# A nanobody against the helices of ribosomal protein uL29

A glutamine stands partway along a helix, flanked by small residues, with a glycine just before it and an alanine one turn on. It marks the middle of our site on large ribosomal subunit protein uL29, from a Chloroflexia bacterium.

Here is the target: MNATEIRALDDIQLEGQLTALHGEWRDLRFDEAVGKLTTTSRIREIRRSIARIHTIRTERTLDAALQAGEPIRQKRRERSAPSWKGKKR

And here is the starting nanobody: QVQLQESGGGLEQAGDSLRLSCAASGLTSRYYAIGWFRQAPGKEREFVAYILVAVGVTYYTNSVKGRFTISRDNAKNTVYLQMNSLKPEDTAVYYCARSSNLLSFPNEEDYDYWGQGTQVTVSS

Co-folded model of the target and the binder:
Amino acid sequence: MNATEIRALDDIQLEGQLTALHGEWRDLRFDEAVGKLTTTSRIREIRRSIARIHTIRTERTLDAALQAGEPIRQKRRERSAPSWKGKKR
Amino acid sequence: QVQLQESGGGLEQAGDSLRLSCAASGLTSRYYAIGWFRQAPGKEREFVAYILVAVGVTYYTNSVKGRFTISRDNAKNTVYLQMNSLKPEDTAVYYCARSSNLLSFPNEEDYDYWGQGTQVTVSS
């Protein structure tokens, strides 16, 4: 999912996505710890997705601060989506 | 192997309601998404609705928001699409699809298993 698609989710939907991602990660780590086979690529995908969601939430916090009347310099609001980018498919 | 089977399609009049079902089998994880897509004659298939099954988070395309409700029955491994206030423009073949990518909802490319489709026809 690209950054534009994540930005279409509201805060409740993002929290639900995080809850599911953390739940799957915990189950996969438990499976690994008890000797069940797990794919490391799936864990990596989950971590990337969590990081991308947190980036979007940080952007929303900064945008809210700007609307509350305290200007934030544009240099500080670098969009991070390209640095996490892959058009993931 | 994951298999999906849609059911519940039919002929309805505008303003009526219809419930579609998507029964899943062969699932190995509770962490997946079910998406509903539809394709009208001569048009590209489009996203309709999405549910993140483990936690019940939903998402709807704007044209169905407020009229359609997606839900789940975990005991039956079945996802439902309740379609209320049907319009002739809802006429399409409806597909359910599964993705193990929990951030997949509008992109068909992220869905790895698809049902055969069920026809919904809405007359004025």

Nobody has measured binding here; every structure and outcome comes from computational prediction. Numbering runs sequentially along each chain, without an antibody scheme. Swaps are always in the binder, and the residues they touch are the target's. We compare each mutant with the parent, the best design so far.

## The central helix and its flanks

We begin in CDR2, with asparagine in place of Leu52, which rests against the target's Gln17 and Ala20. With this swap, the binder is predicted to bind far better, and the mutant becomes the parent. Asn52 hydrogen-bonds to Gln17, and the binder's Val57 now leans on that glutamine too. The likely reason is that an amide offers Gln17 a polar partner, which leucine cannot.

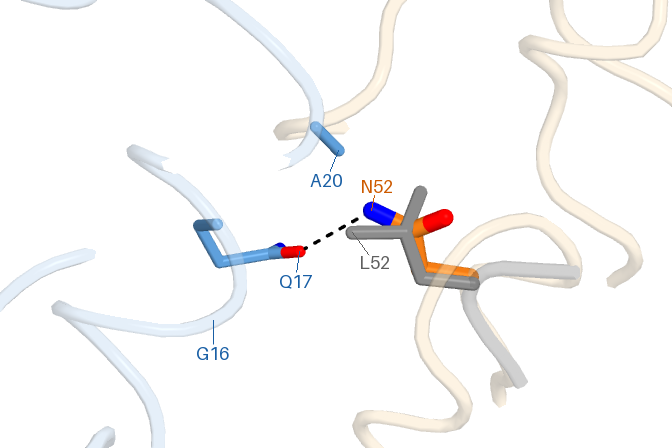
Asparagine in place of Leu52 near Gly16, Gln17 and Ala20, with the old side chain gray, the new one orange and the target's residues blue. In every panel, a dashed line is a polar contact in that particular model; the text counts only contacts that most of the models share.

Next come asparagine in place of Tyr31, isoleucine in place of Tyr59 and tryptophan in place of Leu103. Tyr31 covers the target from Ala20 to Asp27, Tyr59 touches Ala8 and Leu9, and Leu103 nestles among residues including Ile6 and Ile53. Predicted affinity falls sharply. No reliable pose emerges, so we cannot single out a cause.

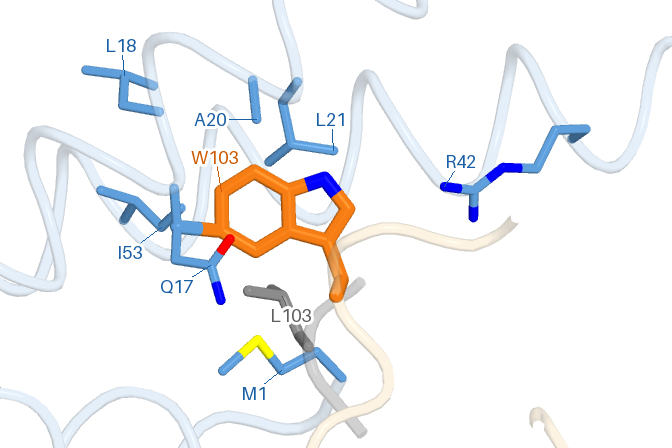
Tryptophan in place of Leu103, with target residues including Met1, Gln17, Leu21 and Ile53.

Now try isoleucine in place of Leu102, a CDR3 residue that lies against Ala20 and Leu21 and bonds to Gln17 through its backbone. When this is modeled, the complex is essentially unaffected, and we keep the parent. Ile102 only grazes the target, while its neighbor Leu103 picks up Leu21 and gives up other contacts. Perhaps that rearrangement compensates.

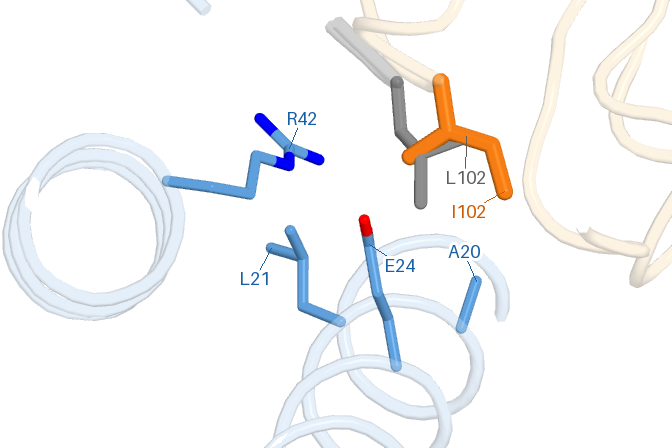
Isoleucine in place of Leu102, beside the target's Ala20, Leu21, Glu24 and Arg42.

Consider threonine in place of Val57, which sits on Gln13, Gly16 and Gln17. In the model, the binder appears to bind far less tightly. Threonine keeps the glutamines but loses Gly16. The two side chains have nearly the same shape, so the likely cost is trading a methyl for a hydroxyl where the helix wants a nonpolar cover.

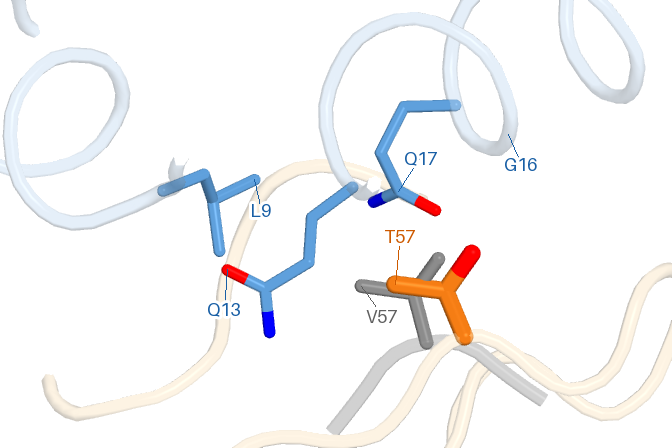
Threonine in place of Val57, near the target's Leu9, Gln13, Gly16 and Gln17.

## CDR3, from the first helix to the charged patch

Here we put arginine in place of Ser104, valine in place of Pro106 and asparagine in place of Asp110. The serine and aspartate skim Met1, and the proline rests on Glu5. Assuming these swaps, the complex is expected to be more stable, and this is our new parent. Arg104 lies against Met1, Asn110 has no lasting contact, and the backbones of binder residues 105 and 106 bond to Glu5. Removing proline frees a backbone NH, which may help, though no swap is tested alone.

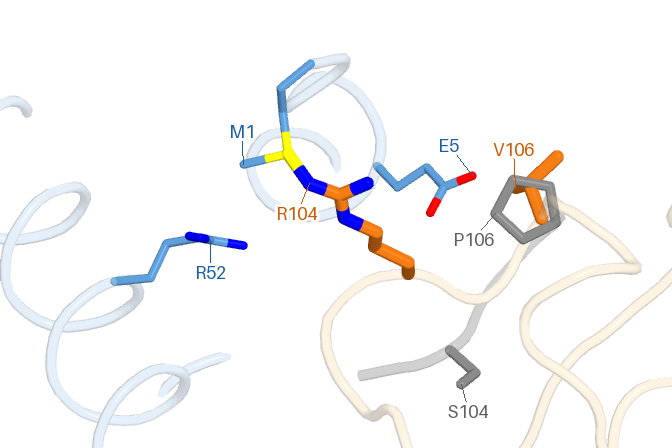
Arginine in place of Ser104 and valine in place of Pro106, with the target's Met1, Glu5 and Arg52.

The next mutant has arginine in place of Tyr31, isoleucine in place of Leu102 and leucine in place of Phe105. Tyr31 lies over Gly23, Leu102 touches Gln17 and Leu21, and Phe105 meets Glu5 and Leu9. The prediction is much worse binding, with no dependable pose. Isoleucine was tolerated alone earlier, so suspicion leans toward the other swaps.

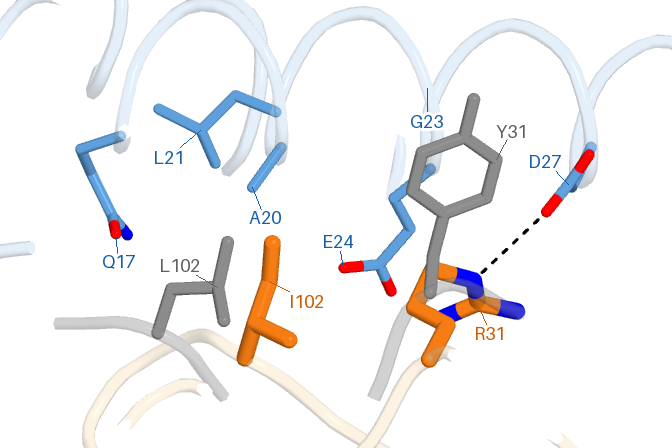
Arginine in place of Tyr31 and isoleucine in place of Leu102, along the target helix from Gln17 to Asp27.

Now take arginine in place of Ser100, serine in place of Arg104 and glycine in place of Val106. Ser100 bonds to Arg42 through its backbone, Arg104 touches Met1, and Val106 holds Glu5. Through these swaps, computed affinity rises, and the mutant takes over as parent. Arg100 keeps the backbone bond and forms a salt bridge with Glu24, despite the like charge of Arg42 nearby. Gly106 still bonds to Glu5, Ser104 merely brushes it, and Phe105 reaches Ile6. The salt bridge is an attractive explanation, but the credit is shared.

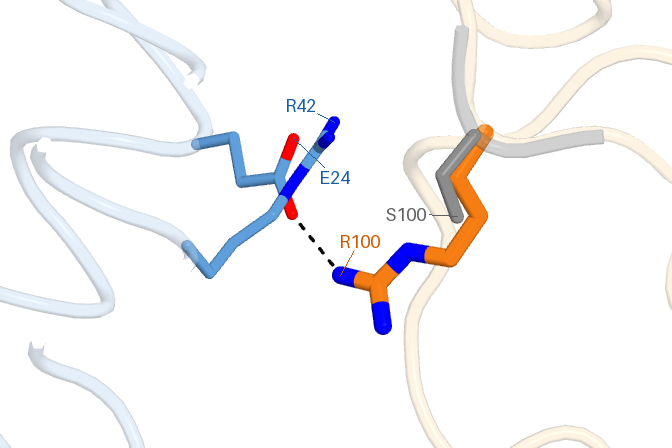
Arginine in place of Ser100, with the target's Glu24 and Arg42.

We move to tryptophan in place of Ala54, tyrosine in place of Arg100 and threonine in place of Leu102. The alanine hardly reaches Ala20, the arginine pairs with Glu24, and the leucine covers Leu21. When modeled, the complex is strongly destabilized. Trp54 gains Ala20, but Tyr100 loses its bonds to Glu24 and Arg42, and Thr102 lets go of Leu21. Those losses may outweigh the gain.

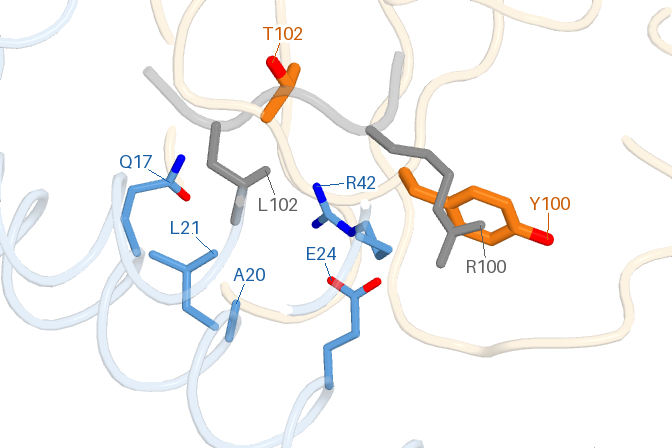
Threonine in place of Leu102 and tyrosine in place of Arg100, near the target's Gln17, Leu21, Glu24 and Arg42.

What about lysine in place of Arg30, serine in place of Arg100 and leucine in place of Phe105? Arg30 has no lasting partner, Arg100 engages Glu24 and Arg42, and Phe105 spans Glu5, Ile6 and Leu9. In the model, the binder appears to bind about as tightly, and the parent stays. Lys30 grazes Asp27, Leu105 keeps Glu5 and Leu9, and Ser100 retains only the backbone bond. The salt bridge therefore seems dispensable here, perhaps because Tyr31 gains hydrogen bonds to Gly23 and Asp27.

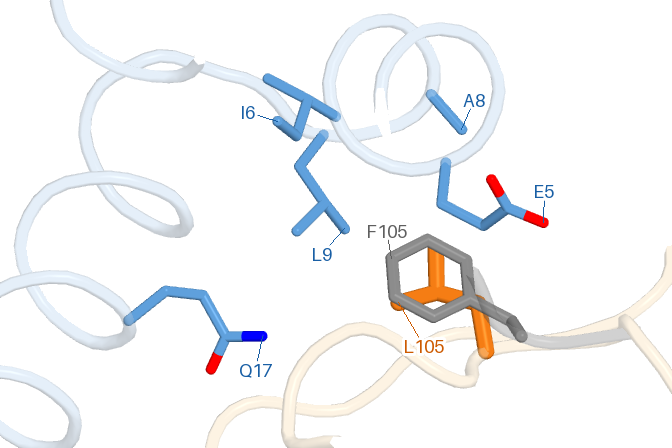
Leucine in place of Phe105, with the target's Glu5, Ile6, Ala8, Leu9 and Gln17.

## Around Leu9 and Gln17

Next we have isoleucine in place of Val57, lysine in place of Tyr59 and isoleucine in place of Arg100. Val57 now reaches from Leu9 to Gln17, Tyr59 rests on Glu5 and Ala8, and Arg100 pairs with Glu24. Given these swaps, we expect a far less stable complex. Ile57 loses Leu9, Lys59 makes only glancing contact, and Ile100 lies against Arg42 without a salt bridge. Weaker packing by CDR2 is one plausible cause.

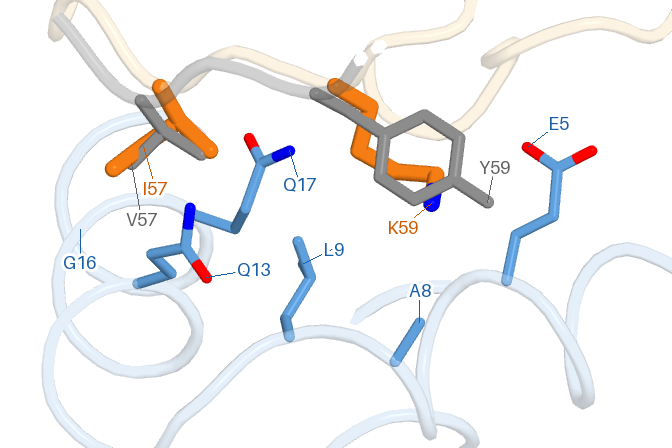
Isoleucine in place of Val57 and lysine in place of Tyr59, facing the target from Glu5 to Gln17.

Then comes isoleucine in place of Phe105, the ring on Glu5, Ile6 and Leu9. With this swap, the binder plausibly binds about the same by prediction, so the parent stands. Ile105 loses Ile6 but keeps Leu9 and the backbone bond to Glu5, while Tyr31 again gains hydrogen bonds. A sizable hydrophobic side chain seems sufficient here.

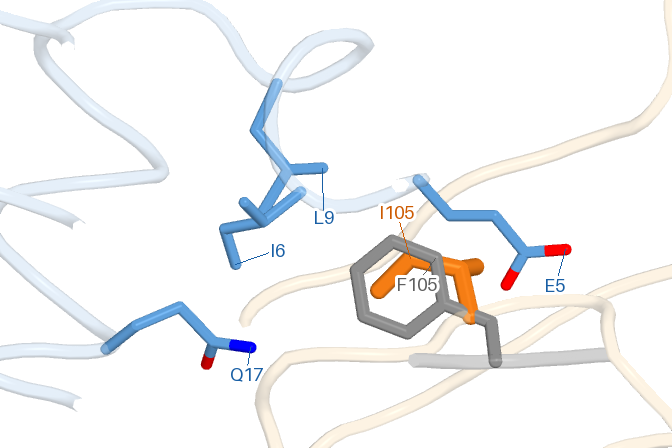
Isoleucine in place of Phe105, near the target's Glu5, Ile6, Leu9 and Gln17.

Now put histidine in place of Asn52, phenylalanine in place of Val57 and glutamine in place of Arg100. The first two original residues meet Gln17, and the third holds Glu24. Predicted affinity drops steeply, and no trustworthy pose remains. Two rings might crowd the helix, but we have no contacts to check.

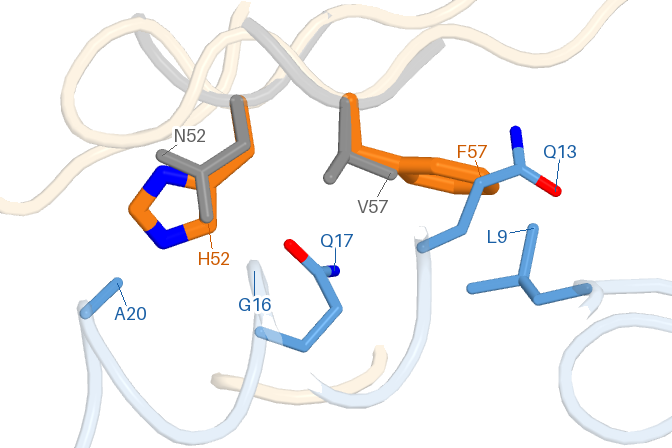
Phenylalanine in place of Val57 and histidine in place of Asn52, laid onto the parent's pose near the target's Gln13, Gly16 and Gln17.

Another combination is phenylalanine in place of Asn52, glutamate in place of Arg100 and tyrosine in place of Leu103. Asn52 bonds to Gln17, Arg100 to Glu24, and Leu103 sits among the target's Ile6, Ser49, Arg52 and Ile53. The modeled complex is severely destabilized, with its pose unresolved. Phenylalanine cannot make asparagine's hydrogen bond, glutamate could repel Glu24, and tyrosine may be too large.

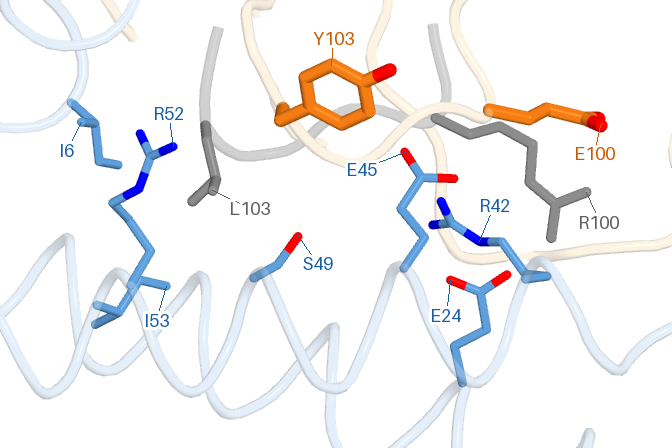
Tyrosine in place of Leu103 and glutamate in place of Arg100, laid onto the parent's pose near the target's Ile6, Glu24, Arg42 and Ile53.

## CDR1 and the surface around Gly23

Take aspartate in place of Tyr31, leucine in place of Arg100 and aspartate in place of Gly106. Tyr31 covers Ala20, Gly23 and Glu24, Arg100 pairs with Glu24, and Gly106 bonds to Glu5. The binder appears far weaker in the prediction, and cannot be placed with confidence. Both new acids would lie near target glutamates, so repulsion is possible.

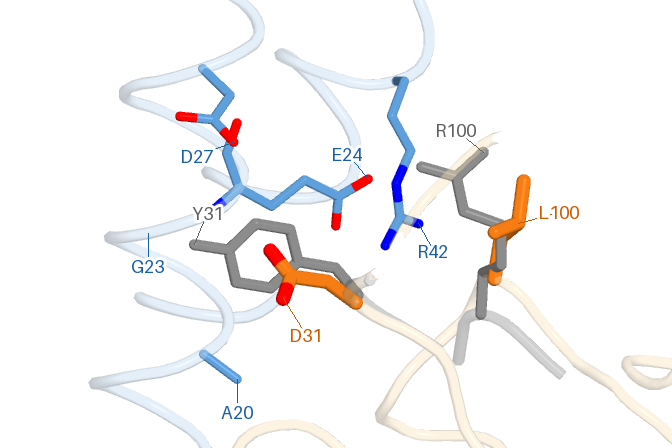
Aspartate in place of Tyr31 and leucine in place of Arg100, laid onto the parent's pose near the target's Gly23, Glu24, Asp27 and Arg42.

Now we try just asparagine in place of Tyr31, the ring over Ala20, Gly23 and Glu24. Assuming this swap, the complex is predicted to be much less stable. No convincing pose survives, and this time one position is responsible. Glycine leaves a flat patch on a helix, which a broad ring probably covers far better than a short amide.

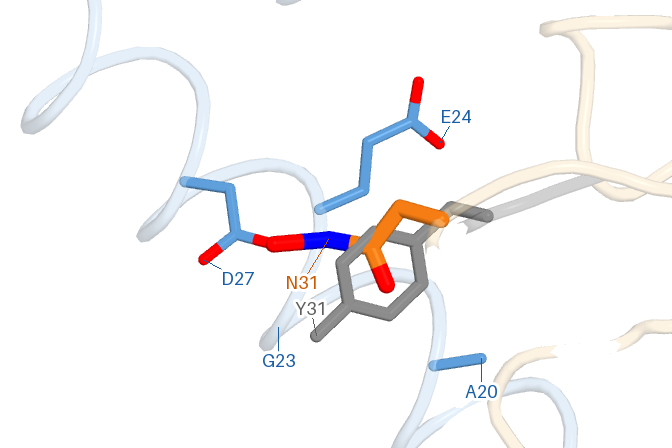
Asparagine in place of Tyr31, with the target's Ala20, Gly23, Glu24 and Asp27.

We then combine asparagine in place of Tyr31 with leucine in place of Val57 and serine in place of Leu102. The original residues cover Gly23, Gly16 and Leu21, respectively. This binder is predicted to bind far worse. The pose shifts: Ser102 gains hydrogen bonds to Ala20 and Glu24, but Asn31 only skims Asp27, Leu57 loses Leu9 and Gly16, and the binder's Tyr50 and Asn52 both release Gln17. The new bonds apparently cannot repay those losses.

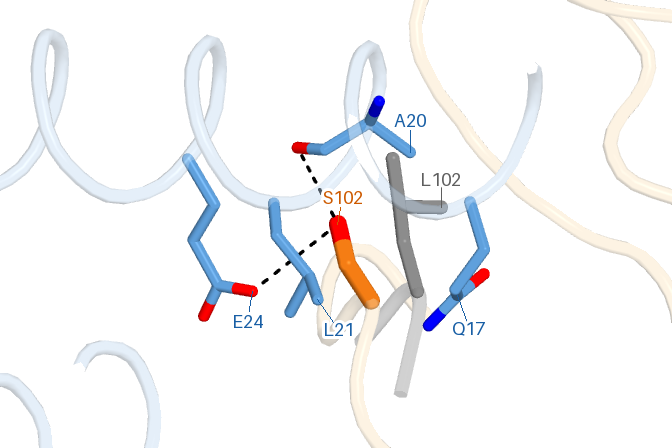
Serine in place of Leu102 near the target's Gln17, Ala20, Leu21 and Glu24, with the parent laid onto the new pose.

Consider leucine in place of Tyr31, glycine in place of Tyr59 and arginine in place of Ser104. Tyr31 lies over Gly23, Tyr59 on Glu5 and Ala8, and Ser104 brushes Glu5. Computed affinity falls a long way, leaving no credible pose. An earlier parent carried Arg104, so the missing rings are likelier causes.

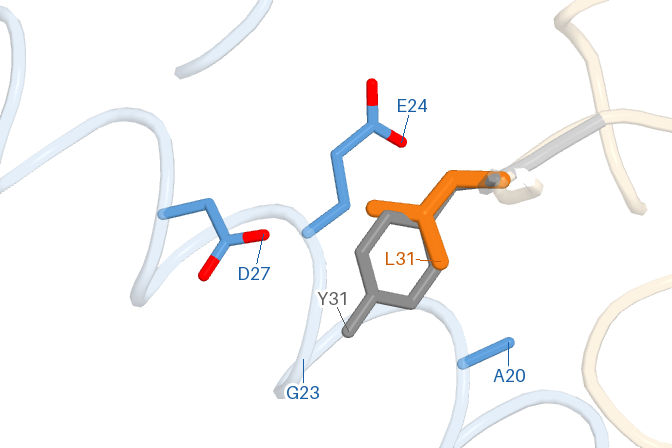
Leucine in place of Tyr31, laid onto the parent's pose beside the target's Ala20, Gly23, Glu24 and Asp27.

## What this surface wants

The best design is our standing parent, with asparagine in place of Leu52, arginine in place of Ser100, glycine in place of Pro106 and asparagine in place of Asp110. It is predicted to bind far better than the start, with a confidently modeled interface.

Its sequence is: QVQLQESGGGLEQAGDSLRLSCAASGLTSRYYAIGWFRQAPGKEREFVAYINVAVGVTYYTNSVKGRFTISRDNAKNTVYLQMNSLKPEDTAVYYCARSRNLLSFGNEENYDYWGQGTQVTVSS

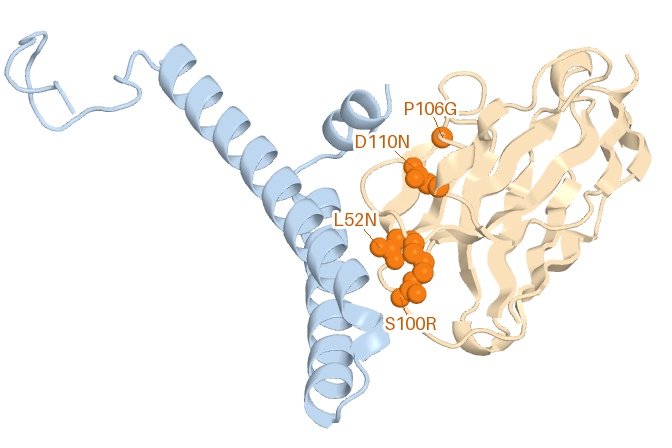
The whole final complex, with the target pale blue, the binder pale orange and side chains that differ from the start as orange spheres.

The predictions favor polar partners for the target's Gln17, supplied by the binder's Asn52, Tyr50 and the backbone of Leu102. On either side they favor close packing, with Val57 over Gly16 and Tyr31 over Gly23. These preferences at binder positions 31, 52 and 57 have the clearest support, because single swaps test them.

In CDR3, the predictions favor hydrophobic side chains at 102, 103 and 105, with isoleucine tolerated at 102 or 105, and backbone bonds to the target's Glu5 and Arg42. Arg100 suits Glu24, though serine can serve in some company. They argue against threonine at 57 and against losing the tyrosine at 31. More tentatively, since those swaps came in groups, they discourage rings at 52, 57 and 103, removing Tyr59, and placing acids beside the target's glutamates.